The target is a cation transporter from Thermaceae, possibly a single domain of it: MTPETSIRVGYLAVSGLTCADCAEEVQEALLEAEGVRMAAVFPEEGLAAVAYAPKITRRANLLLLVKAAAITHGRDYQAGWMGSRRMLGGEE
The starting binder is a nanobody, numbered sequentially along the chain: QVQLQESGGGLVQAGDSLRLSCTTSGSSFDVLTYGWFRQAPGEEREFGASIRRNGSTRYADSVKGRFTISRDNAKNTVYLQMNSLKAEDTAVYYCAAINHDGASDWEDIFYWGQGTQVTVSS

Predicted starting complex, target first:
Amino acid sequence: MTPETSIRVGYLAVSGLTCADCAEEVQEALLEAEGVRMAAVFPEEGLAAVAYAPKITRRANLLLLVKAAAITHGRDYQAGWMGSRRMLGGEE
Amino acid sequence: QVQLQESGGGLVQAGDSLRLSCTTSGSSFDVLTYGWFRQAPGEEREFGASIRRNGSTRYADSVKGRFTISRDNAKNTVYLQMNSLKAEDTAVYYCAAINHDGASDWEDIFYWGQGTQVTVSS
Repeated sequence: MTPETSIRVGYLAVSGLTCADCAEEVQEALLEAEGVRMAAVFPEEGLAAVAYAPKITRRANLLLLVKAAAITHGRDYQAGWMGSRRMLGGEE
Repeated sequence: QVQLQESGGGLVQAGDSLRLSCTTSGSSFDVLTYGWFRQAPGEEREFGASIRRNGSTRYADSVKGRFTISRDNAKNTVYLQMNSLKAEDTAVYYCAAINHDGASDWEDIFYWGQGTQVTVSS
């Protein structure tokens, strides 16, 4: 049985992305989650987006990964959950 | 306004290779991340591979070592090289893109192509 049967797009509000490497740090942190497939961080909008499998990775795990990256790199950035939706074409 | 067009699908035999292409068209823009997903009949769409603008990649375990994603930023094109194809790879393959061109609605930053059929007979 394959665990990747459903993909959602999750949106995170991110603040404190004040350094040159901060956006990349957050993106890499999100991609460490087993169920995250695509991620992008838009530092000018204070936004991160992820395509992820919620049966594998929960939203709380994503928030924790960003917090852990901030601690690891000595940064002040943080993330909060904005919402999610199903990816188009995944509703069969 | 962003449009993705897949090509390169077809009917092949197990063990064969195929290369899929996905070209982005519309207004000038920077695509941050491309992805390839696939959907078998009666199943949900599943992740295959993704590539960021800087060239770093991710693969689903089911295709790792057999599929290679690459991109040509000058042509706004992403590729999926599929080697050692198996019957279970049969699916419609969809290109996806994340675009950072100042969209005011955060649902508008993910884009999908129409899909290209890949059929692998044994």
Every structure here is a computed model, and every statement that one design binds better or worse than another comes from a predicted interface score, not from an experiment.

The first round tested L32F, in CDR1 of the binder. The variant was expected to be a weaker binder than the starting design, which stayed as the template. L32 had packed against A40 and F42, on a strand of the target. No reliable placement was predicted for F32, so the contacts cannot explain the result; the larger aromatic ring may simply have fitted poorly.

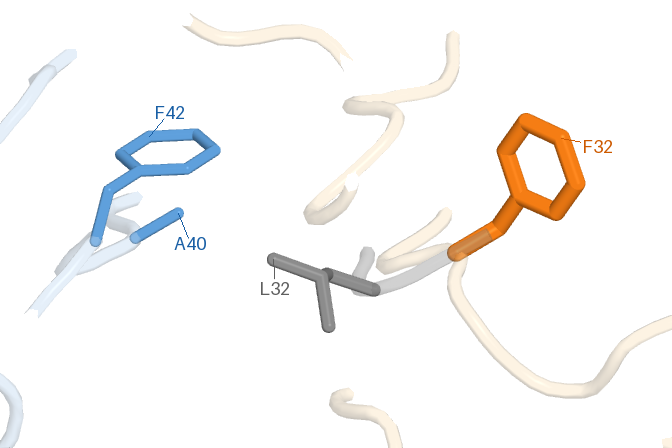
L32F in the binder, with the old side chain in gray, the new one in orange and target residues A40 and F42 in blue. Throughout, dashed lines are the polar contacts of just the one model drawn; only those that persist from model to model count as bonds in the text.

Round two combined S56R in CDR2 with E107R in CDR3. The double mutant was expected to be a stronger binder and became the template. S56 had made no lasting contact, whereas R56 formed a salt bridge with E28 on a target helix, as opposite charges can. At 107, the binder's backbone kept its hydrogen bond to target R85 and gained one to Y11. The two mutations were not separated, so neither can be credited alone.

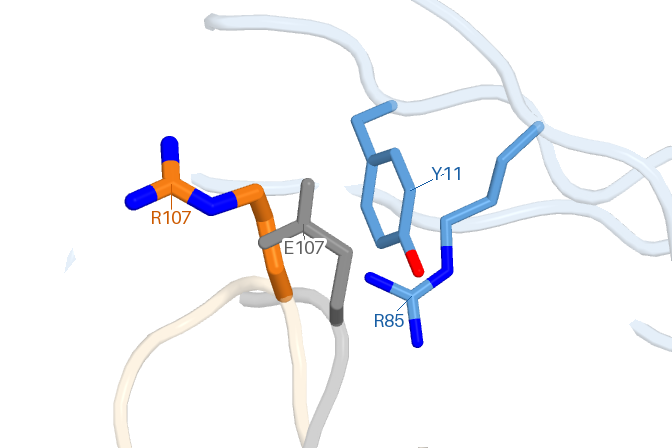
E107R in the binder, with target residues Y11 and R85.

The next pair was G35L in CDR1 and I109L in CDR3. Together they were expected to give a much weaker binder, and the template was kept. G35 had only grazed target M38, while I109 had packed on Y11, F42 and A49. Neither new leucine was placed reliably. Adding a bulky side chain where glycine had none is a plausible cause, but I109L was never tested apart from it.

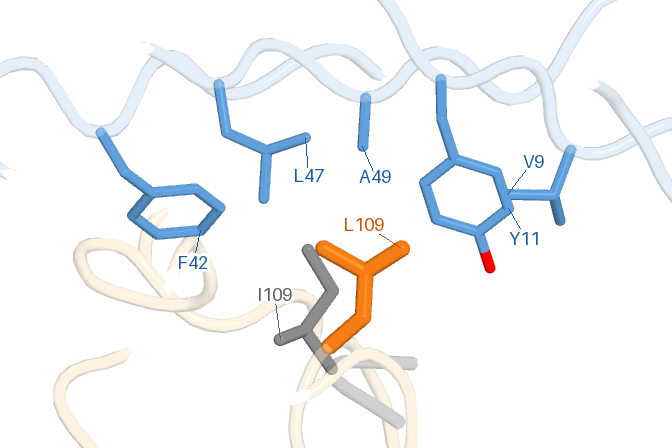
I109L in the binder, laid onto the earlier design's pose, with target residues V9, Y11, F42, L47 and A49.

In round four, I98L in CDR3 was expected to bind about as well as the template, which was left unchanged. I98 had packed on target residues M38, A39, A40 and F42; L98 kept all of these but F42. The two side chains are similar in size and equally greasy, which probably accounts for the small effect.

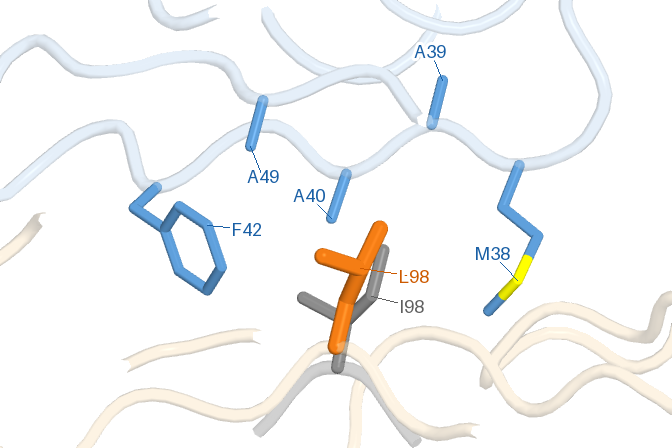
I98L in the binder, with target residues M38, A39, A40, F42 and A49.

Round five brought F110V, near the end of CDR3. This variant was expected to be a stronger binder, and V110 entered the template. F110 had packed on V9, A51 and M87 of the target; V110 held on to V9 and M87 but lost A51. Fewer contacts do not explain a gain, though the smaller side chain may have sat more comfortably among these nonpolar residues.

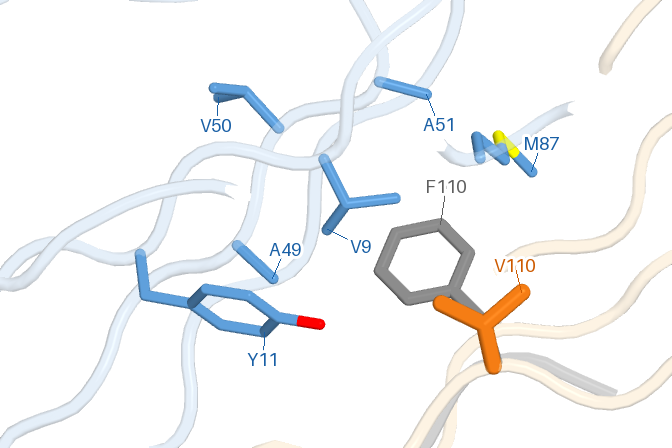
F110V in the binder, with target residues V9, Y11, A49, V50, A51 and M87.

T33M, in CDR1, was tested alone and was expected to be a much weaker binder, so the template stood. T33 had packed on target M38 and its side chain had hydrogen-bonded to the backbone of A39. M33 reached L31, M38 and A39, but its nonpolar side chain could not replace that hydrogen bond. The loss of polarity, along with the added length, probably hurt.

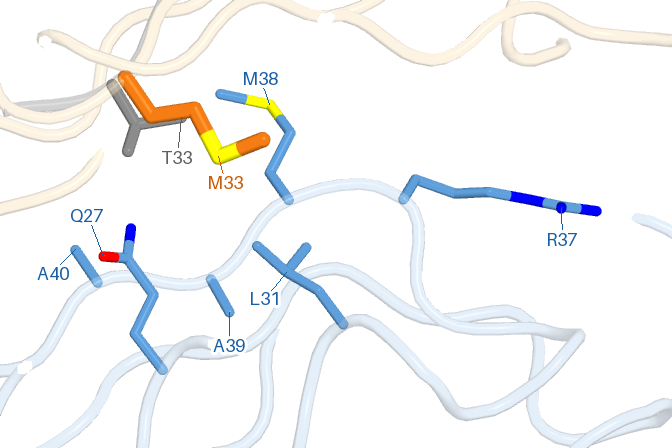
T33M in the binder, with target residues Q27, L31, R37, M38, A39 and A40.

Round seven placed a large aromatic residue in CDR3 with G102W. It was expected to be a weaker binder and was not carried forward. G102 had come only marginally near target E45, and W102 packed directly on it. A bulky, mostly nonpolar ring is probably a poor partner for an acidic side chain.

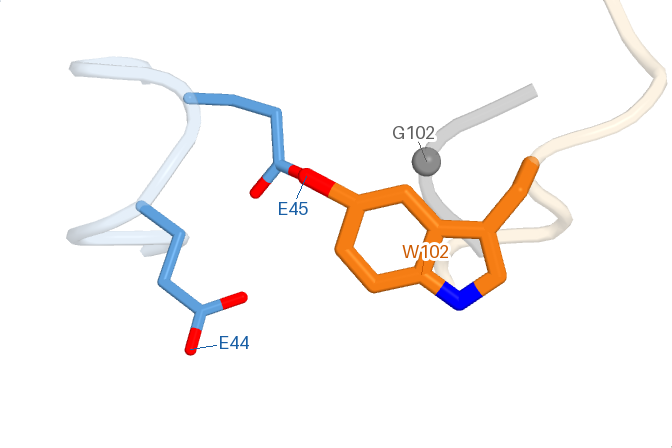
G102W in the binder, with target residues E44 and E45.

R52N, in CDR2, followed. The mutant was expected to be a stronger binder, and N52 joined the template. R52 had packed on Q27 and L31 and formed a salt bridge with E28, all on the target helix; N52 made only slight contact there. R56 still supplied positive charge near E28 and now also packed on L31, so a second arginine may have been unnecessary.

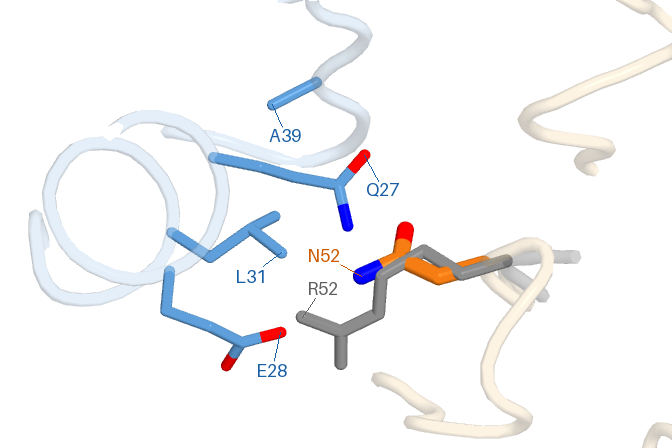
R52N in the binder, with target residues Q27, E28, L31 and A39.

Round nine joined S50R in CDR2 to R107Q in CDR3, and the pair was expected to be a much weaker binder; the template did not change. The side chain of S50 had hydrogen-bonded to the backbone of target R37. R50 instead packed on L31 and R37, placing like charges together, a likely penalty. Q107 kept the backbone hydrogen bond to Y11 but lost the one to R85. The round does not show which mutation did more harm.

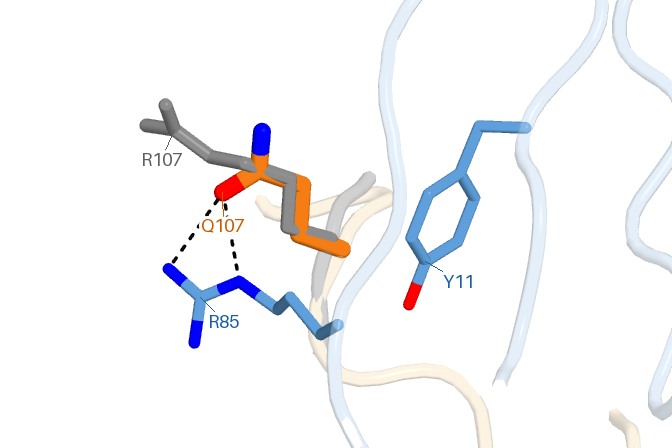
R107Q in the binder, with target residues Y11 and R85.

The following pair was R58K in CDR2 and W106Y in CDR3. This variant was expected to be a stronger binder and became the template. K58 preserved the side-chain hydrogen bonds to the backbones of L31, A33 and V36, and Y106 still packed on Y11, L47 and M82. Both substitutions were conservative, one keeping positive charge and the other aromaticity. The listed contacts hardly changed at either position, so they do not reveal the source of the gain.

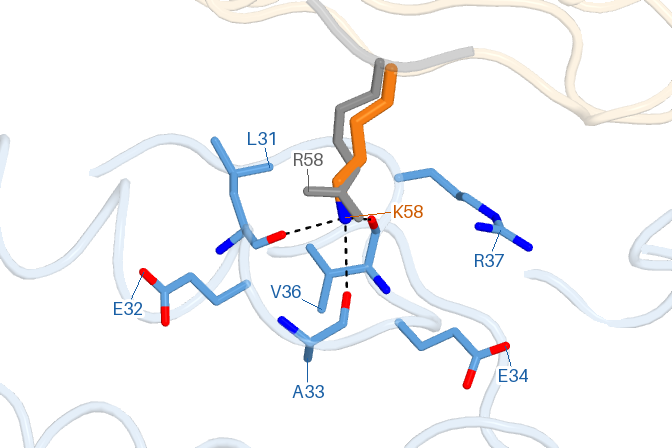
R58K in the binder, with target residues L31, E32, A33, E34, V36 and R37.

In round eleven, N52L in CDR2 was tried with H100E in CDR3. The combination was expected to be a weaker binder, leaving the template as it was. L52 packed on target Q27 and L31, where N52 had touched only L31. E100 stayed against F42 and E45, as H100 had, but now put one negative charge near another at E45. That repulsion is a reasonable explanation, though N52L may have contributed.

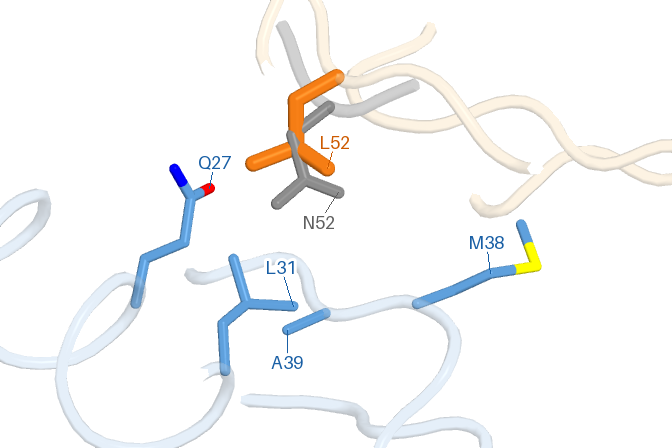
N52L in the binder, with target residues Q27, L31, M38 and A39.

Y34W in CDR1 and N52K in CDR2 came next, and together they were expected to make a weaker binder; neither was kept. Position 34 made only slight contact with target M38 before and after. K52 gained salt bridges with E24 and E28 and a hydrogen bond to Q27, yet the prediction fell. The contacts do not explain this, and the larger ring at 34 cannot be ruled out as the cause.

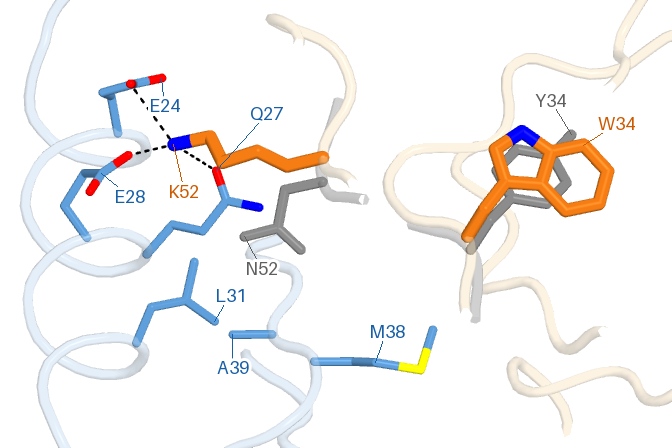
N52K and Y34W in the binder, with target residues E24, Q27, E28, L31, M38 and A39.

Round thirteen changed two CDR2 positions, S50E and N52P. The variant was expected to be a much weaker binder, and the template remained. E50 packed on target R37 and M38 but lost the hydrogen bond that S50 had made to the backbone of R37. P52 still packed on L31, while R56 lost its contacts with that residue. Proline's rigidity may have disturbed the loop, but the two effects cannot be separated.

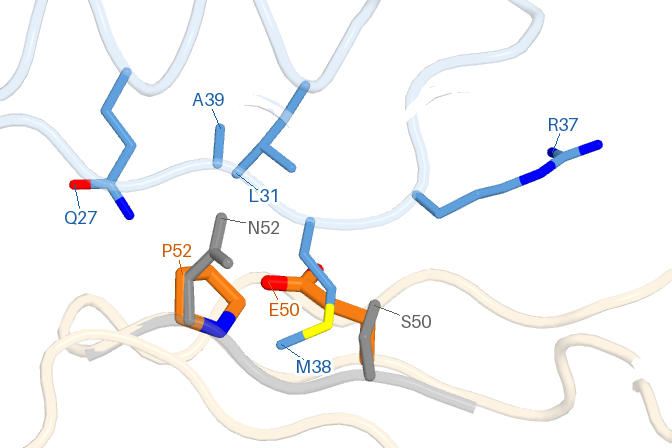
S50E and N52P in the binder, with target residues Q27, L31, R37, M38 and A39.

L32E in CDR1 and H100Y in CDR3 were then tested together. They were expected to give a stronger binder, and both entered the template. By this stage L32 had no lasting target contact, whereas E32 packed on A40 and F42. Y100 kept H100's contacts with F42 and E45 and added L47, which suits a larger aromatic side chain. Which mutation mattered more is unknown.

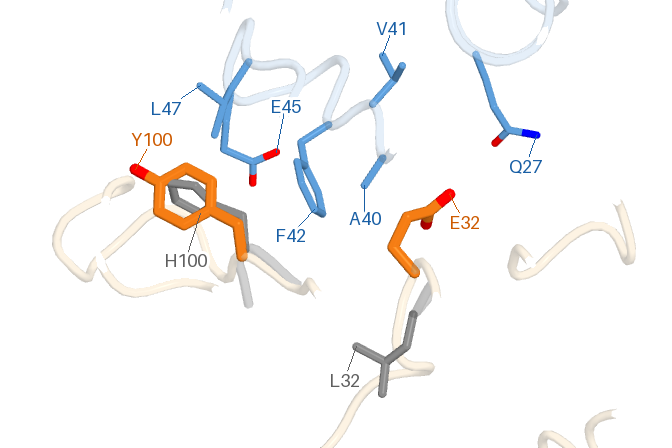
H100Y and L32E in the binder, with target residues Q27, A40, V41, F42, E45 and L47.

Round fifteen, N99V with D101S in CDR3, was expected to leave binding about the same, and the template was not altered. N99 had brushed target F42, and V99 had no steady contact. D101 and S101 both lay only at the edge of E45. With so little contact to lose, a small effect is unsurprising.

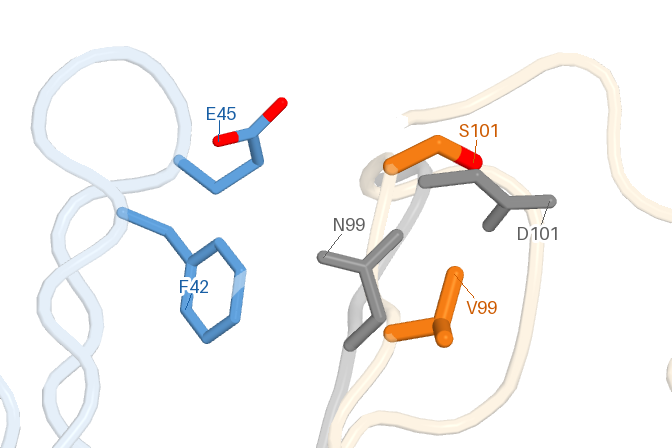
D101S and N99V in the binder, with target residues F42 and E45.

K58Y returned to CDR2 and was expected to be a weaker binder, so K58 stayed. The lysine side chain had hydrogen-bonded to the backbones of L31, A33 and V36 and packed on V36. Y58 packed on L31 but made none of those hydrogen bonds, a likely reason for the decline.

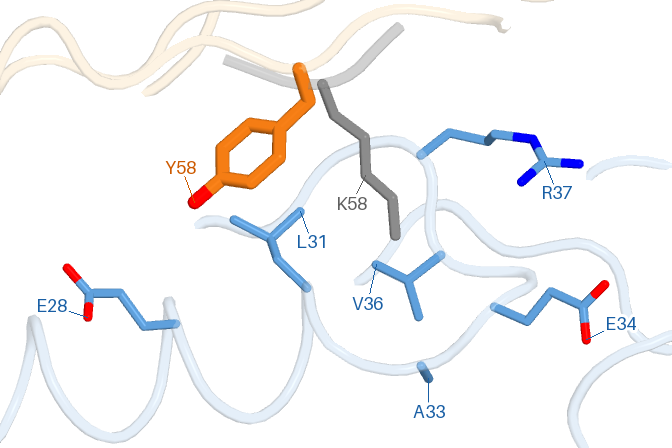
K58Y in the binder, with target residues E28, L31, A33, E34, V36 and R37.

At position 98 in CDR3, I98P was expected to be a much weaker binder and was not adopted. P98 still packed on target M38 and A40 but lost F42, and E32 lost its packing on A40 and F42. Since I98L had also lost F42 at little cost, the rigidity of proline is the likelier problem.

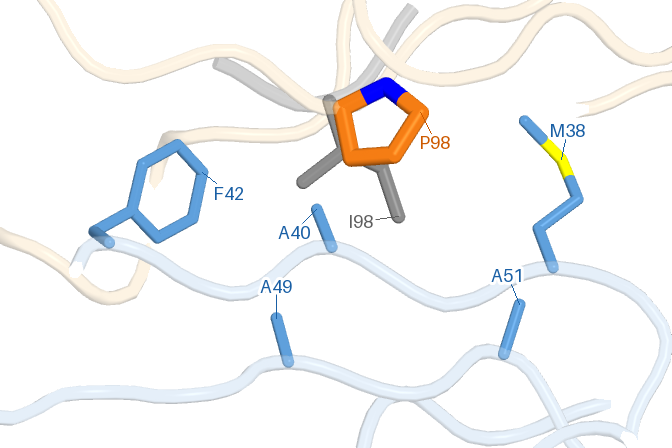
I98P in the binder, with target residues M38, A40, F42, A49 and A51.

Round eighteen paired S50T in CDR2 with Y106F in CDR3 and was expected to match the template, which was retained. T50 lost the hydrogen bond to the backbone of R37, although T33 gained one to that of A39. F106 kept Y106's packing on Y11, L47 and M82, which suggests that the ring matters more than the hydroxyl.

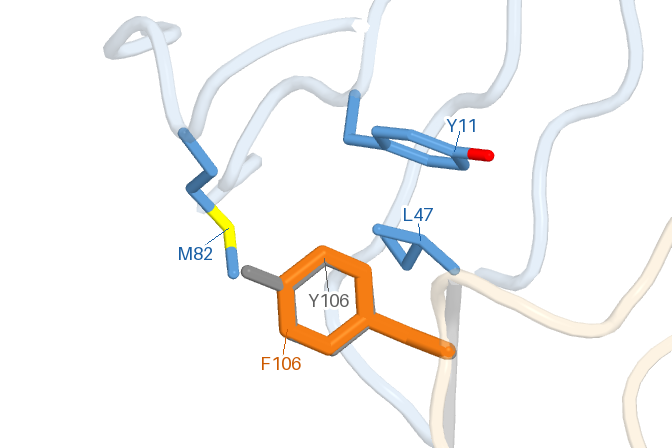
Y106F in the binder, with target residues Y11, L47 and M82.

R107S, in CDR3, was expected to bind about as well as the template, which again stood. The binder's backbone at 107 kept its hydrogen bonds to target Y11 and R85. Because these do not depend on the side chain, the loss of arginine's charge probably mattered little.

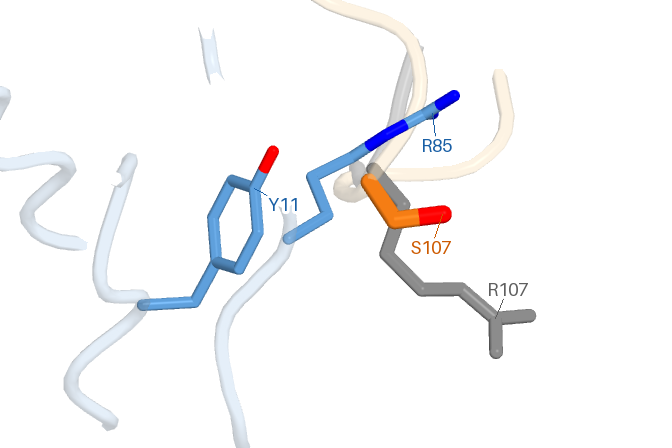
R107S in the binder, with target residues Y11 and R85.

The best design overall was the template established by L32E/H100Y. It differs from the start by L32E, R52N, S56R, R58K, H100Y, W106Y, E107R and F110V, and it was expected to be a much stronger binder: QVQLQESGGGLVQAGDSLRLSCTTSGSSFDVETYGWFRQAPGEEREFGASINRNGRTKYADSVKGRFTISRDNAKNTVYLQMNSLKAEDTAVYYCAAINYDGASDYRDIVYWGQGTQVTVSS

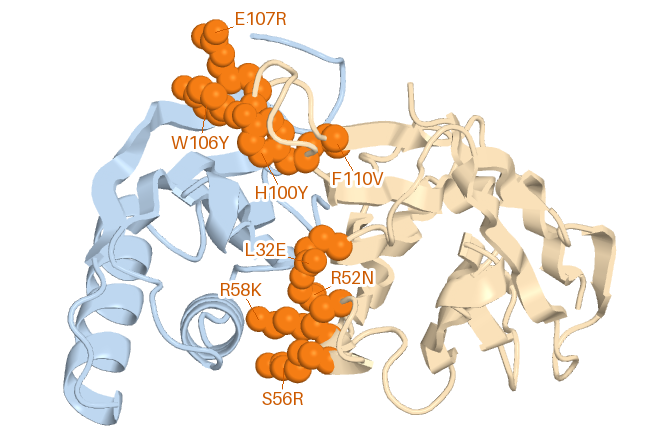
The whole final complex, with the target in pale blue, the binder in pale orange and the side chains that differ from the start as orange spheres.

For this target, the predictions favor a binder that covers the strand from R37 to F42 while reaching the acidic helix around E24 and E28 on one side and the Y11, L47 and M82 patch on the other. Against the strand, position 98 needs a branched, greasy side chain such as isoleucine or leucine, not proline, and position 33 favors threonine over methionine. Position 50 seems to need a small polar residue; both charged versions did badly, though each had a partner mutation. Position 32 disfavored phenylalanine, while glutamate succeeded only alongside Y100.

Facing the helix, R56 offers a salt bridge to E28, although it arrived together with E107R. Asparagine is favored over arginine at 52; leucine, lysine and proline there all came in weaker pairs. Position 58 calls for a long, positively charged side chain that can hydrogen-bond to the target's backbone, which tyrosine did not do.

In CDR3, aromatic residues are favored at 106 and probably at 100, where an added negative charge near E45 is best avoided. Valine is preferred to phenylalanine at 110, and glycine to tryptophan at 102. Position 107 appears tolerant as long as its backbone hydrogen bonds to Y11 and R85 survive. More contacts, even new salt bridges, did not reliably bring a better prediction.